Researcher: The target is an integron-associated effector binding protein domain-containing protein from candidate phyla bacteria, possibly just one domain: MKNIISGLFVRTTNENNKASEDLGNLWGEFIQKDLKSEFGENIVSPLVYVVYTNYENDFKKGDYDVYLGFKVKEKTSDFPSIFVEEEKFQIFEFDYNSVEDIAEAWKKIWAMTDLPRKYSFDLEEYDFENKKFKIYISLK

The starting binder is an antibody Fv: VH: EVKLLESGGGLVQPGGSQKLSCAASGFTFSDYVMSWVRQAPGKGLEWIGEIYPDGKLKNYTPSLKDKFIISRDNAKNTLYLQMSKVRSEDTALYYCARLSWGENTYWGQGTTLTVSS VL: DIVMTQAAFSNPVTLGTSASISCRSSKSLADLGPYASLYWYLQKPGQSPQLLIYQISNRASGVPDRFSSSGSGTDFTLRISRVEAEDVGVYYCAQRSPISLTFGGGTKLEIK

Co-folded model of the target and the binder:
């Protein structure tokens, strides 16, 4: 079974705090478009995914792609989709109470200078019912 | 520099209609969610609503959604607020704003709408 | 609908001392949807509002470090250490969620 994430897309950067704006707008679109209804039985699980990929550089500089959506059985022609290749991941688990928890989680990861990040795919996996999320960091 | 300049205020009779404009410059207008916020004399800030870059996705304060229509012309870098059936309670200073999820928030100076009989 | 509650006036403070401004949301931020958060704005007399704090505790660029904010769930506090005359104005909290934004009623900072 392939890991396909389908939903919404933006290309952004961490420079000049652009990503805060673009990600907020992406989430606003996501909540309002009701993708669960659009995808129906194509959805594999109720969990929501953010996929970071196609980095020009690293987390400090350059553009990267963001997908926000659901894991699906098959790619749909109407919505951006990304195939997440099999990777070695370091997984971090966190409680979700507000968007600040996401920012704090990334600050912790960015401070891990010994983490051998591959920058192929990095994911956030949200379980809003249980108020938890995971961050998957691809490793060399 | 980001600049937002509202216009189209003035005197309107109760029950009338009015359209406010906001000219945007100093940024790629078509990339941003834009908002209208109003402030009645001596009162606090009231968010009217917002419009997404595609011009189709809009959110409003629920009590205002039947009175106000937000629109945009991305080719002209202009945000609009159409008001109908105005009442004295709609007398206010109307702000155009780019309200950020992060820190890059900008406000215009506002345009005053006065509703009088 | 979400209600953001603030007292209309702060307790009066002497210049150079600290002030606290409270904000209460009718719902927890965790229940307002993904990416929901809390913001603080200052409106100085005769001016447009300006952002002070974004996403609960982050100071906007150019805001002095004597401004700080904390809180979670439904209860949030803006603190101003060493209050200066230029801090006079009305302080608004606001929640922003994917589908709405709600300002509090505003708190006027009073100096003795």
């Amino acid at each position: 079974m392939k890991n396909i994430i389908s939903g919404l897309f933006v290309r952004t950067t961490n420079e000049n705090n652009k990503a805060s704006e673009d990600l907020g707008n992406l989430w606003g679109e996501f909540i309002q478009k009701d993708l669960k209804s659009e995808f129906g039985e194509n959805i594999v699980s109720p969990l929501v995914y953010v996929v970071y990929t196609n980095y020009e550089n690293d987390f400090k500089k350059g553009d990267y792609d963001v997908y926000l959506g659901f894991k699906v059985k098959e790619k749909t022609s109407d919505f951006p989709s990304i195939f997440v290749e099999e990777e070695k991941f370091q997984i971090f688990e966190f409680d979700y109470n507000s968007v600040e928890d996401i920012a704090e989680a990334w600050k912790k990861i960015w401070a891990m200078t010994d983490l051998p990040r591959k920058y192929s795919f990095d994911l956030e996996e949200y379980d809003f019912e249980n108020k938890k999320f995971k961050i998957y960091i691809s490793l060399k | 520099e980001v600049k937002l300049l509202e216009s189209g205020g003035g005197l309107v009779q109760p029950g009338g209609s009015q359209k406010l404009s906001c000219a945007a410059s100093g940024f790629t207008f078509s990339d941003y969610v834009m908002s209208w916020v109003r402030q009645a004399p001596g009162k606090g800030l009231e968010w009217i609503g917002e419009i997404y870059p595609d011009g189709k996705l809009k959110n409003y304060t629920p009590s205002l959604k039947d009175k106000f229509i937000i629109s945009r012309d991305n080719a002209k870098n202009t945000l609009y607020l159409q008001m109908s059936k105005v009442r004295s309670e709609d007398t206010a200073l109307y702000y155009c704003a780019r309200l950020s999820w992060g820190e890059n928030t900008y406000w215009g100076q506002g345009t005053t709408l006065t509703v009088s009989s | 609908d979400i209600v953001m509650t603030q007292a209309a006036f702060s307790n009066p403070v002497t210049l150079g001392t600290s002030a606290s401004i409270s904000c209460r949301s009718s719902k927890s931020l965790a229940d307002l949807g993904p990416y929901a958060s809390l913001y603080w704005y200052l409106q100085k007399p005769g001016q447009s509002p300006q952002l002070l704090i974004y996403q609960i505790s982050n100071r906007a660029s150019g805001v002095p470090d004597r401004f700080s904010s904390s809180g979670s769930g439904t209860d949030f506090t803006l603190r101003i250490s060493r209050v200066e005359a230029e801090d006079v104005g009305v302080y608004y909290c606001a929640q922003r969620s994917p589908i709405s934004l709600t300002f509090g009623g505003g708190t006027k900072l009073e100096i003795k």

Where does it sit?

Modeller: Against a helical stretch of the target, roughly Ser20 to Gln32, and a loop from Tyr96 to Val99. H: and L: mark the binder's heavy and light chains, numbered sequentially along each; unprefixed residues are the target's. The structures and binding effects are all a prediction model's informed guesses, not measurements.

Researcher: Does L:L29Y disrupt association with the target?

Modeller: Yes, association is predicted to weaken. This CDR-L1 position touches Ser98 with either side chain, but its neighbours suffer: L:Ala30 loses its backbone hydrogen bond with Asn97, and L:Asp31 its salt bridge to Lys131. The larger ring may displace the loop. The starting design remains the parent sequence.

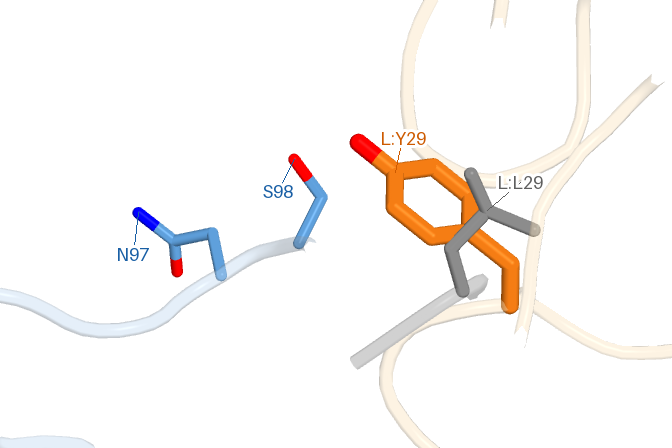
L:L29Y near Asn97 and Ser98, with the old side chain gray, the new one orange and target residues blue. Each close-up shows one of several predicted models, with close polar atoms joined by dashes; the text counts only contacts that most of the models share.

Researcher: Does L:A30P/L:Y35F sacrifice binding strength?

Modeller: Yes, predicted strength drops, so the parent sequence stays. L:Phe35 keeps tyrosine's contacts with Leu23, Gly24, Trp27, Tyr96 and Val99. L:Pro30 rests against Tyr96 and Asn97, but loses alanine's hydrogen bond with Asn97 and contact with Lys131. Proline lacks an amide hydrogen, making it the likelier cause, though neither mutation is tested alone.

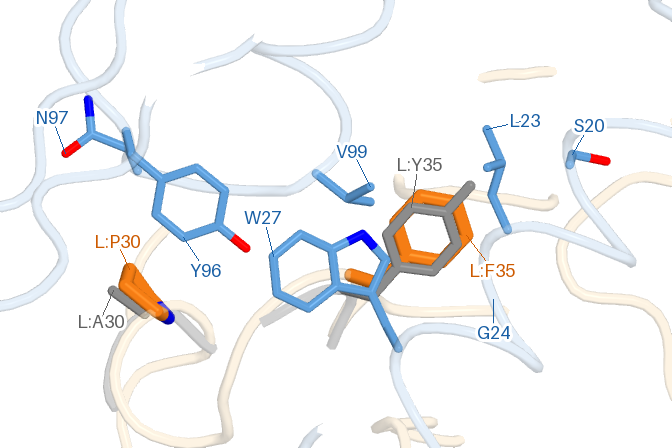
L:A30P/L:Y35F with target residues including Trp27, Tyr96 and Asn97.

Researcher: Does H:Y32W make the binder stick better?

Modeller: Yes, it improves predicted binding. Both rings lie against Glu21 from CDR-H1, and the broader indole may cover that side chain better. L:Tyr35 also gains a hydrogen bond to the Ser20 backbone, suggesting a small adjustment in fit. This mutant becomes the parent sequence.

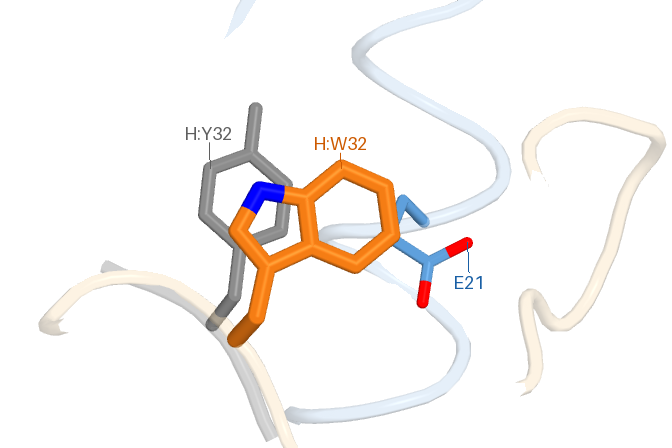
H:Y32W beside Glu21.

Researcher: Briefly: L:A36S and binding?

Modeller: No appreciable effect is predicted. Alanine only grazes Tyr96, Ser98 and Val99. Serine forms a backbone-to-backbone hydrogen bond with Val99, which doesn't involve its hydroxyl and brings no evident gain. It is not kept.

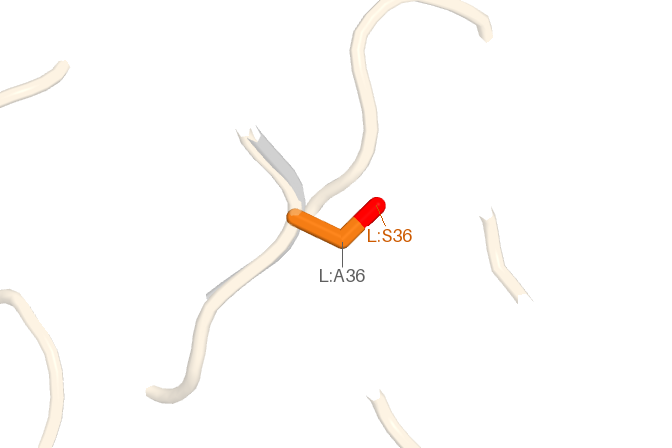
L:A36S, with no target residue near enough to draw.

Researcher: How does H:W101F/L:A30S rank against the parent sequence?

Modeller: Below it in predicted binding, so it is dropped. In CDR-H3, phenylalanine keeps the backbone bond to Glu21 and contact with Gly24, but loses tryptophan's packing on Glu21 and hydrogen bond to Asn25. L:Ser30 trades the backbone bond with Asn97 for a hydrogen bond to Lys131. CDR-L3 gains contacts with Trp27, Gly28 and Ile31, apparently without compensating. Either mutation could be responsible.

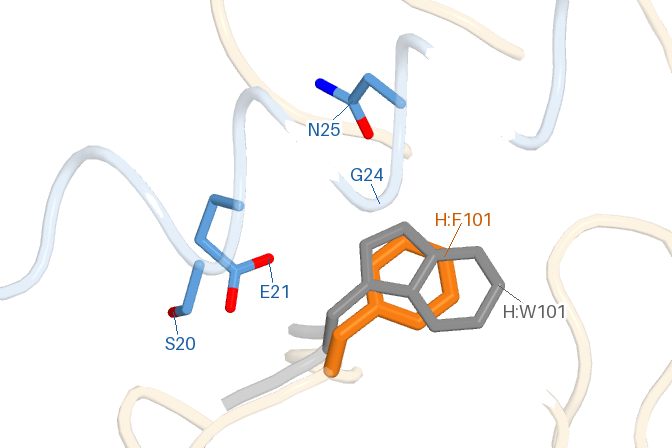
H:W101F beside Ser20, Glu21, Gly24 and Asn25.

Researcher: Does L:G33A/L:A36S disrupt association?

Modeller: No, predicted association is about the same, and the parent sequence stands. Glycine's faint contact with Tyr96 disappears, and L:Ser36 only brushes the target loop this time. H:Gly102 gains a backbone hydrogen bond to Glu21. These small substitutions seem tolerated because they scarcely meet the target.

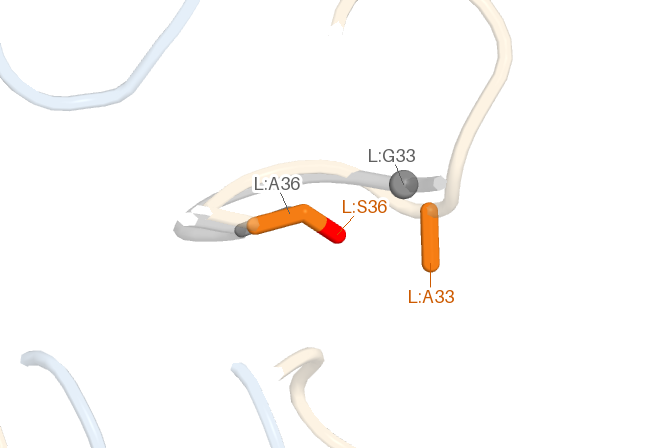
L:G33A/L:A36S, with no target residue near enough to draw.

Researcher: Does H:V33N sacrifice binding strength?

Modeller: No, strength is expected to hold roughly steady. Valine hardly reaches Asn25, whereas asparagine hydrogen-bonds to it. That bond may only repay the cost of taking water from both amides. The mutation is not carried forward.

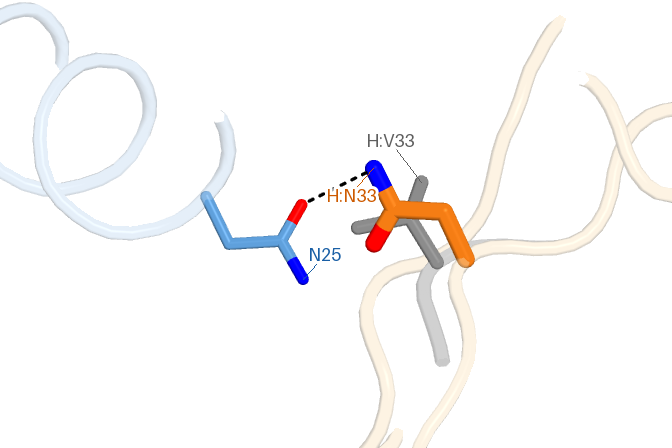
H:V33N beside Asn25.

Researcher: Would H:N104L/L:P34W help the binder stick?

Modeller: No, predicted binding is far worse, and the mutant is discarded. No reliable pose emerges, so its contacts are unknown. In the parent sequence, H:Asn104 just skims Asn16, while L:Pro34 nestles against Trp27, Ile31 and Phe128. Tryptophan may overfill that hydrophobic patch or reshape CDR-L1, though the leucine could contribute.

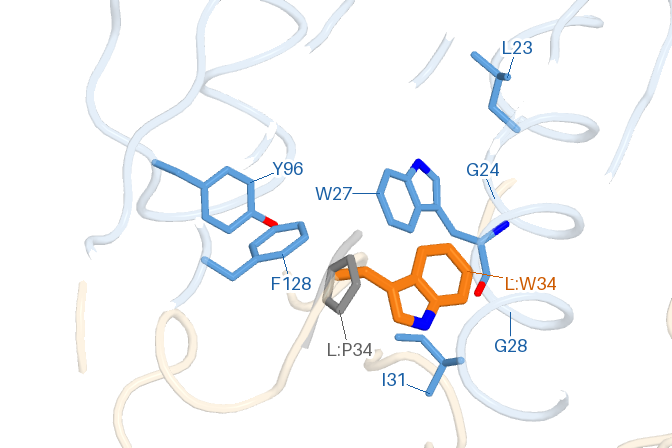
L:P34W laid onto the parent sequence's pose, near Trp27, Ile31 and Phe128.

Researcher: Briefly: L:Q55H/L:I56H and binding?

Modeller: A large predicted impairment, so neither is kept. The CDR-L2 histidines still touch Val99 and Glu100, respectively. The losses appear in CDR-L1: L:Leu29 leaves Ser98, and L:Ala30 loses its Asn97 bond and Lys131 contact. Adjacent imidazoles may shift how the light chain meets the target loop.

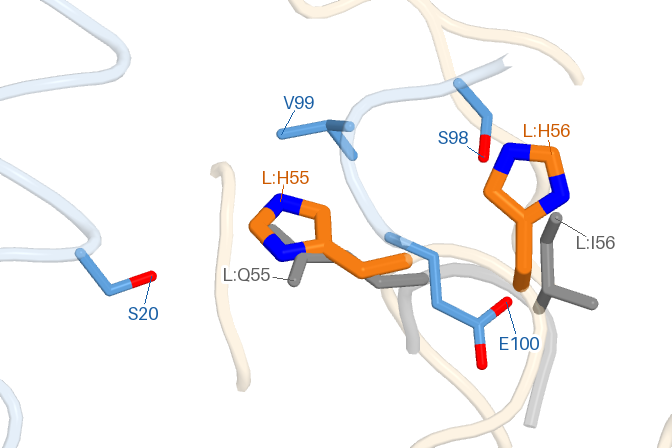
L:Q55H/L:I56H near Ser98, Val99 and Glu100.

Researcher: Where does H:S100N/H:N104K rank?

Modeller: Below the parent sequence, by prediction, and it is set aside. Serine's hydroxyl hydrogen-bonds to Glu21; the longer asparagine merely leans on it. Lysine comes near Glu21 without forming a salt bridge. The bonds from H:Glu103 to Asn17 and L:Tyr35 to Ser20 also vanish, so the pair appears to upset this polar network.

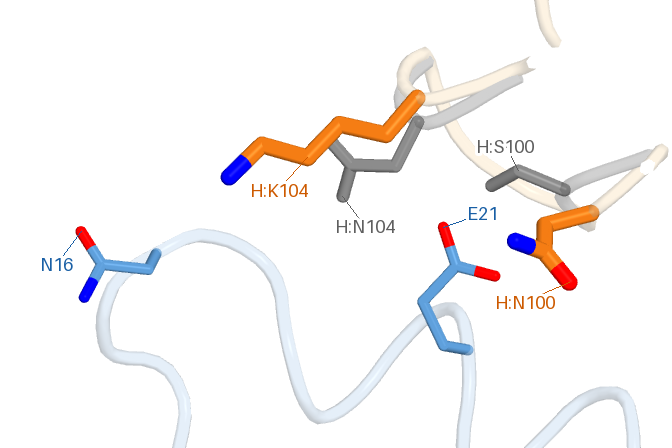
H:S100N/H:N104K with Asn16 and Glu21.

Researcher: Does H:W101F/L:L101V disrupt association?

Modeller: No, association is predicted to improve, making this the parent sequence. Phenylalanine again gives up the Asn25 bond, but now packs against both Glu21 and Gly24. CDR-L3 position 101 makes no lasting target contact as leucine or valine, so any effect is presumably indirect.

CDR-L1 resettles: L:Pro34 reaches Ile102, L:Tyr35 packs against Ser20, and L:Ala30 replaces L:Leu29 against Ser98. Better packing may outweigh the hydrogen bonds lost to Asn17 and Asn97. Given the earlier H:W101F mutant, the credit belongs to the combination.

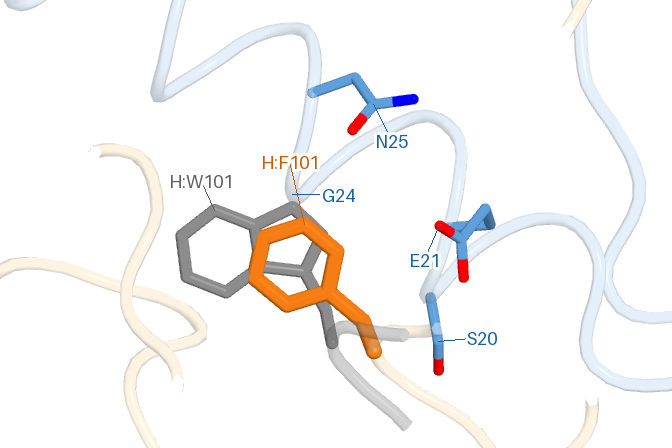
H:W101F with Ser20, Glu21, Gly24 and Asn25.

Researcher: Does L:A30P/L:G33P sacrifice binding strength?

Modeller: Yes, the predicted loss is large, and the parent sequence stays. Both original residues hydrogen-bond to Tyr96 through their backbones. The prolines lose those bonds, touching Asn97 and Ile31 instead, and position 30 leaves Ser98. Their rigid rings and missing amide hydrogens probably don't suit this loop.

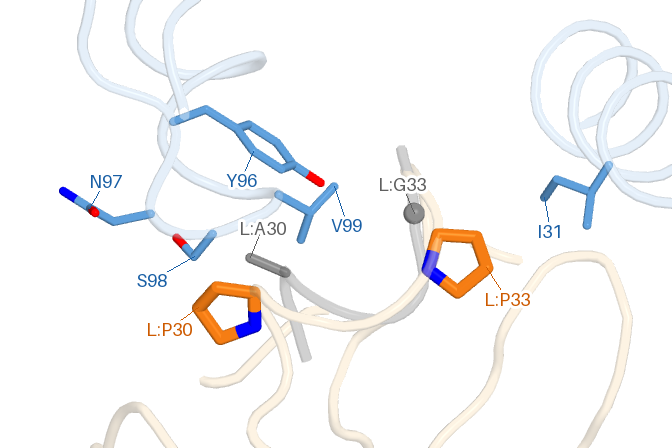
L:A30P/L:G33P with target residues including Ile31, Tyr96 and Asn97.

Researcher: Does H:L57T/H:F101W make it stick better?

Modeller: No, modelled binding worsens, so both are dropped. In CDR-H2, the shorter threonine keeps Gln32 but loses Glu29. Tryptophan restores the Asn25 bond, and L:Ala30 bonds with Asn97 again, while CDR-L1 loses its newer packing on Ile102 and Ser20. Regaining hydrogen bonds apparently isn't enough, though the two mutations' effects can't be separated.

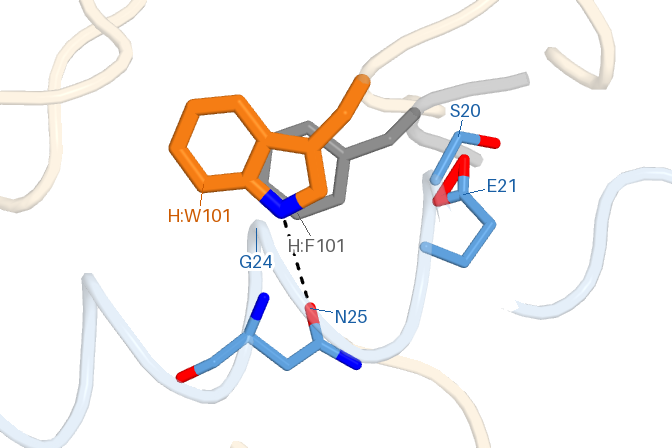
H:F101W beside Ser20, Glu21, Gly24 and Asn25.

Researcher: Briefly: H:V33L/H:K56S and binding?

Modeller: A predicted improvement, and both are kept. Their own contacts don't explain it: leucine, like valine, only grazes Asn25, and position 56 has no persistent contact either way. However, H:Tyr52 gains hydrogen bonds to the backbones of Asn25 and Glu29, and L:Ile99 reaches Gly28. H:Tyr52 stops packing on Glu29, and H:Leu57 on Gln32. The pair may reposition CDR-H2 against the helix.

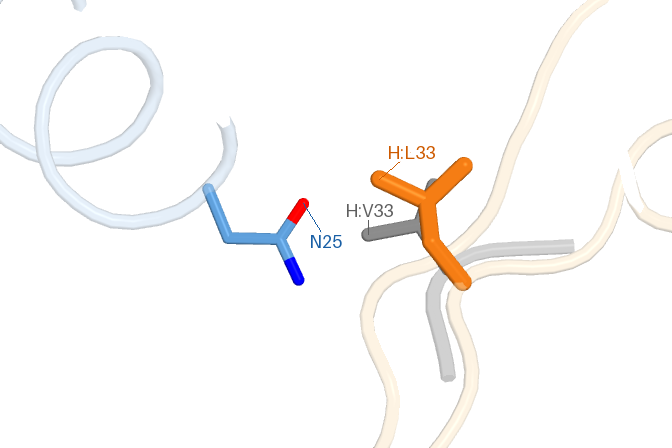
H:V33L beside Asn25.

Researcher: Which design is best overall?

Modeller: That one, carrying H:Y32W/H:V33L/H:K56S/H:W101F/L:L101V. Its predicted binding is far better than the starting design's, with a confidently modelled interface. Its sequence is: VH: EVKLLESGGGLVQPGGSQKLSCAASGFTFSDWLMSWVRQAPGKGLEWIGEIYPDGSLKNYTPSLKDKFIISRDNAKNTLYLQMSKVRSEDTALYYCARLSFGENTYWGQGTTLTVSS VL: DIVMTQAAFSNPVTLGTSASISCRSSKSLADLGPYASLYWYLQKPGQSPQLLIYQISNRASGVPDRFSSSGSGTDFTLRISRVEAEDVGVYYCAQRSPISVTFGGGTKLEIK

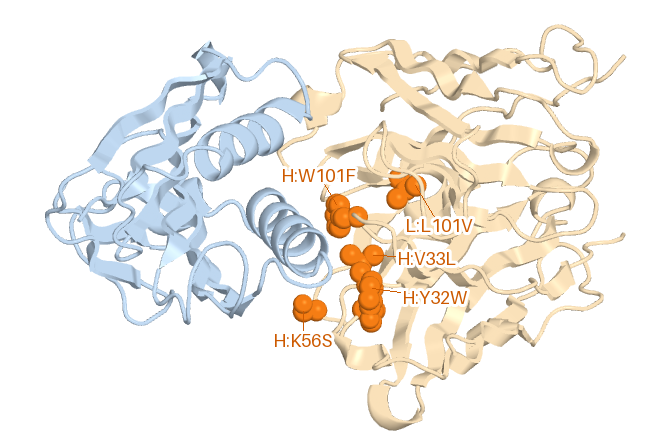
The final complex, with the target pale blue, the binder pale orange and changed side chains as orange spheres.

Researcher: What does this target want from a binder?

Modeller: The predictions favor aromatics along the helix: H:Trp32 against Glu21, H:Tyr52 at Asn25 and Glu29, L:Tyr35 across Ser20, Leu23, Gly24 and Trp27, and H:Phe101 over Glu21 and Gly24, when accompanied by L:Val101. Glu21 also takes hydrogen bonds from the small H:Ser100 and the CDR-H3 backbone.

Compact nonpolar residues suit the hydrophobic patch, with L:Pro34 against Trp27, Ile102 and Phe128, and L:Pro98 and L:Ile99 around Ile31. H:Leu57 covers Glu29, L:Ile56 covers Val99 and Glu100, and L:Ala30 offers its backbone to Tyr96.

The predictions disfavor tyrosine at L:29 and, on evidence from paired mutations, prolines at L:30 and L:33, tryptophan at L:34, histidines at L:55 and L:56, and asparagine at H:100. They give little reason to add isolated hydrogen bonds at the edge of the site.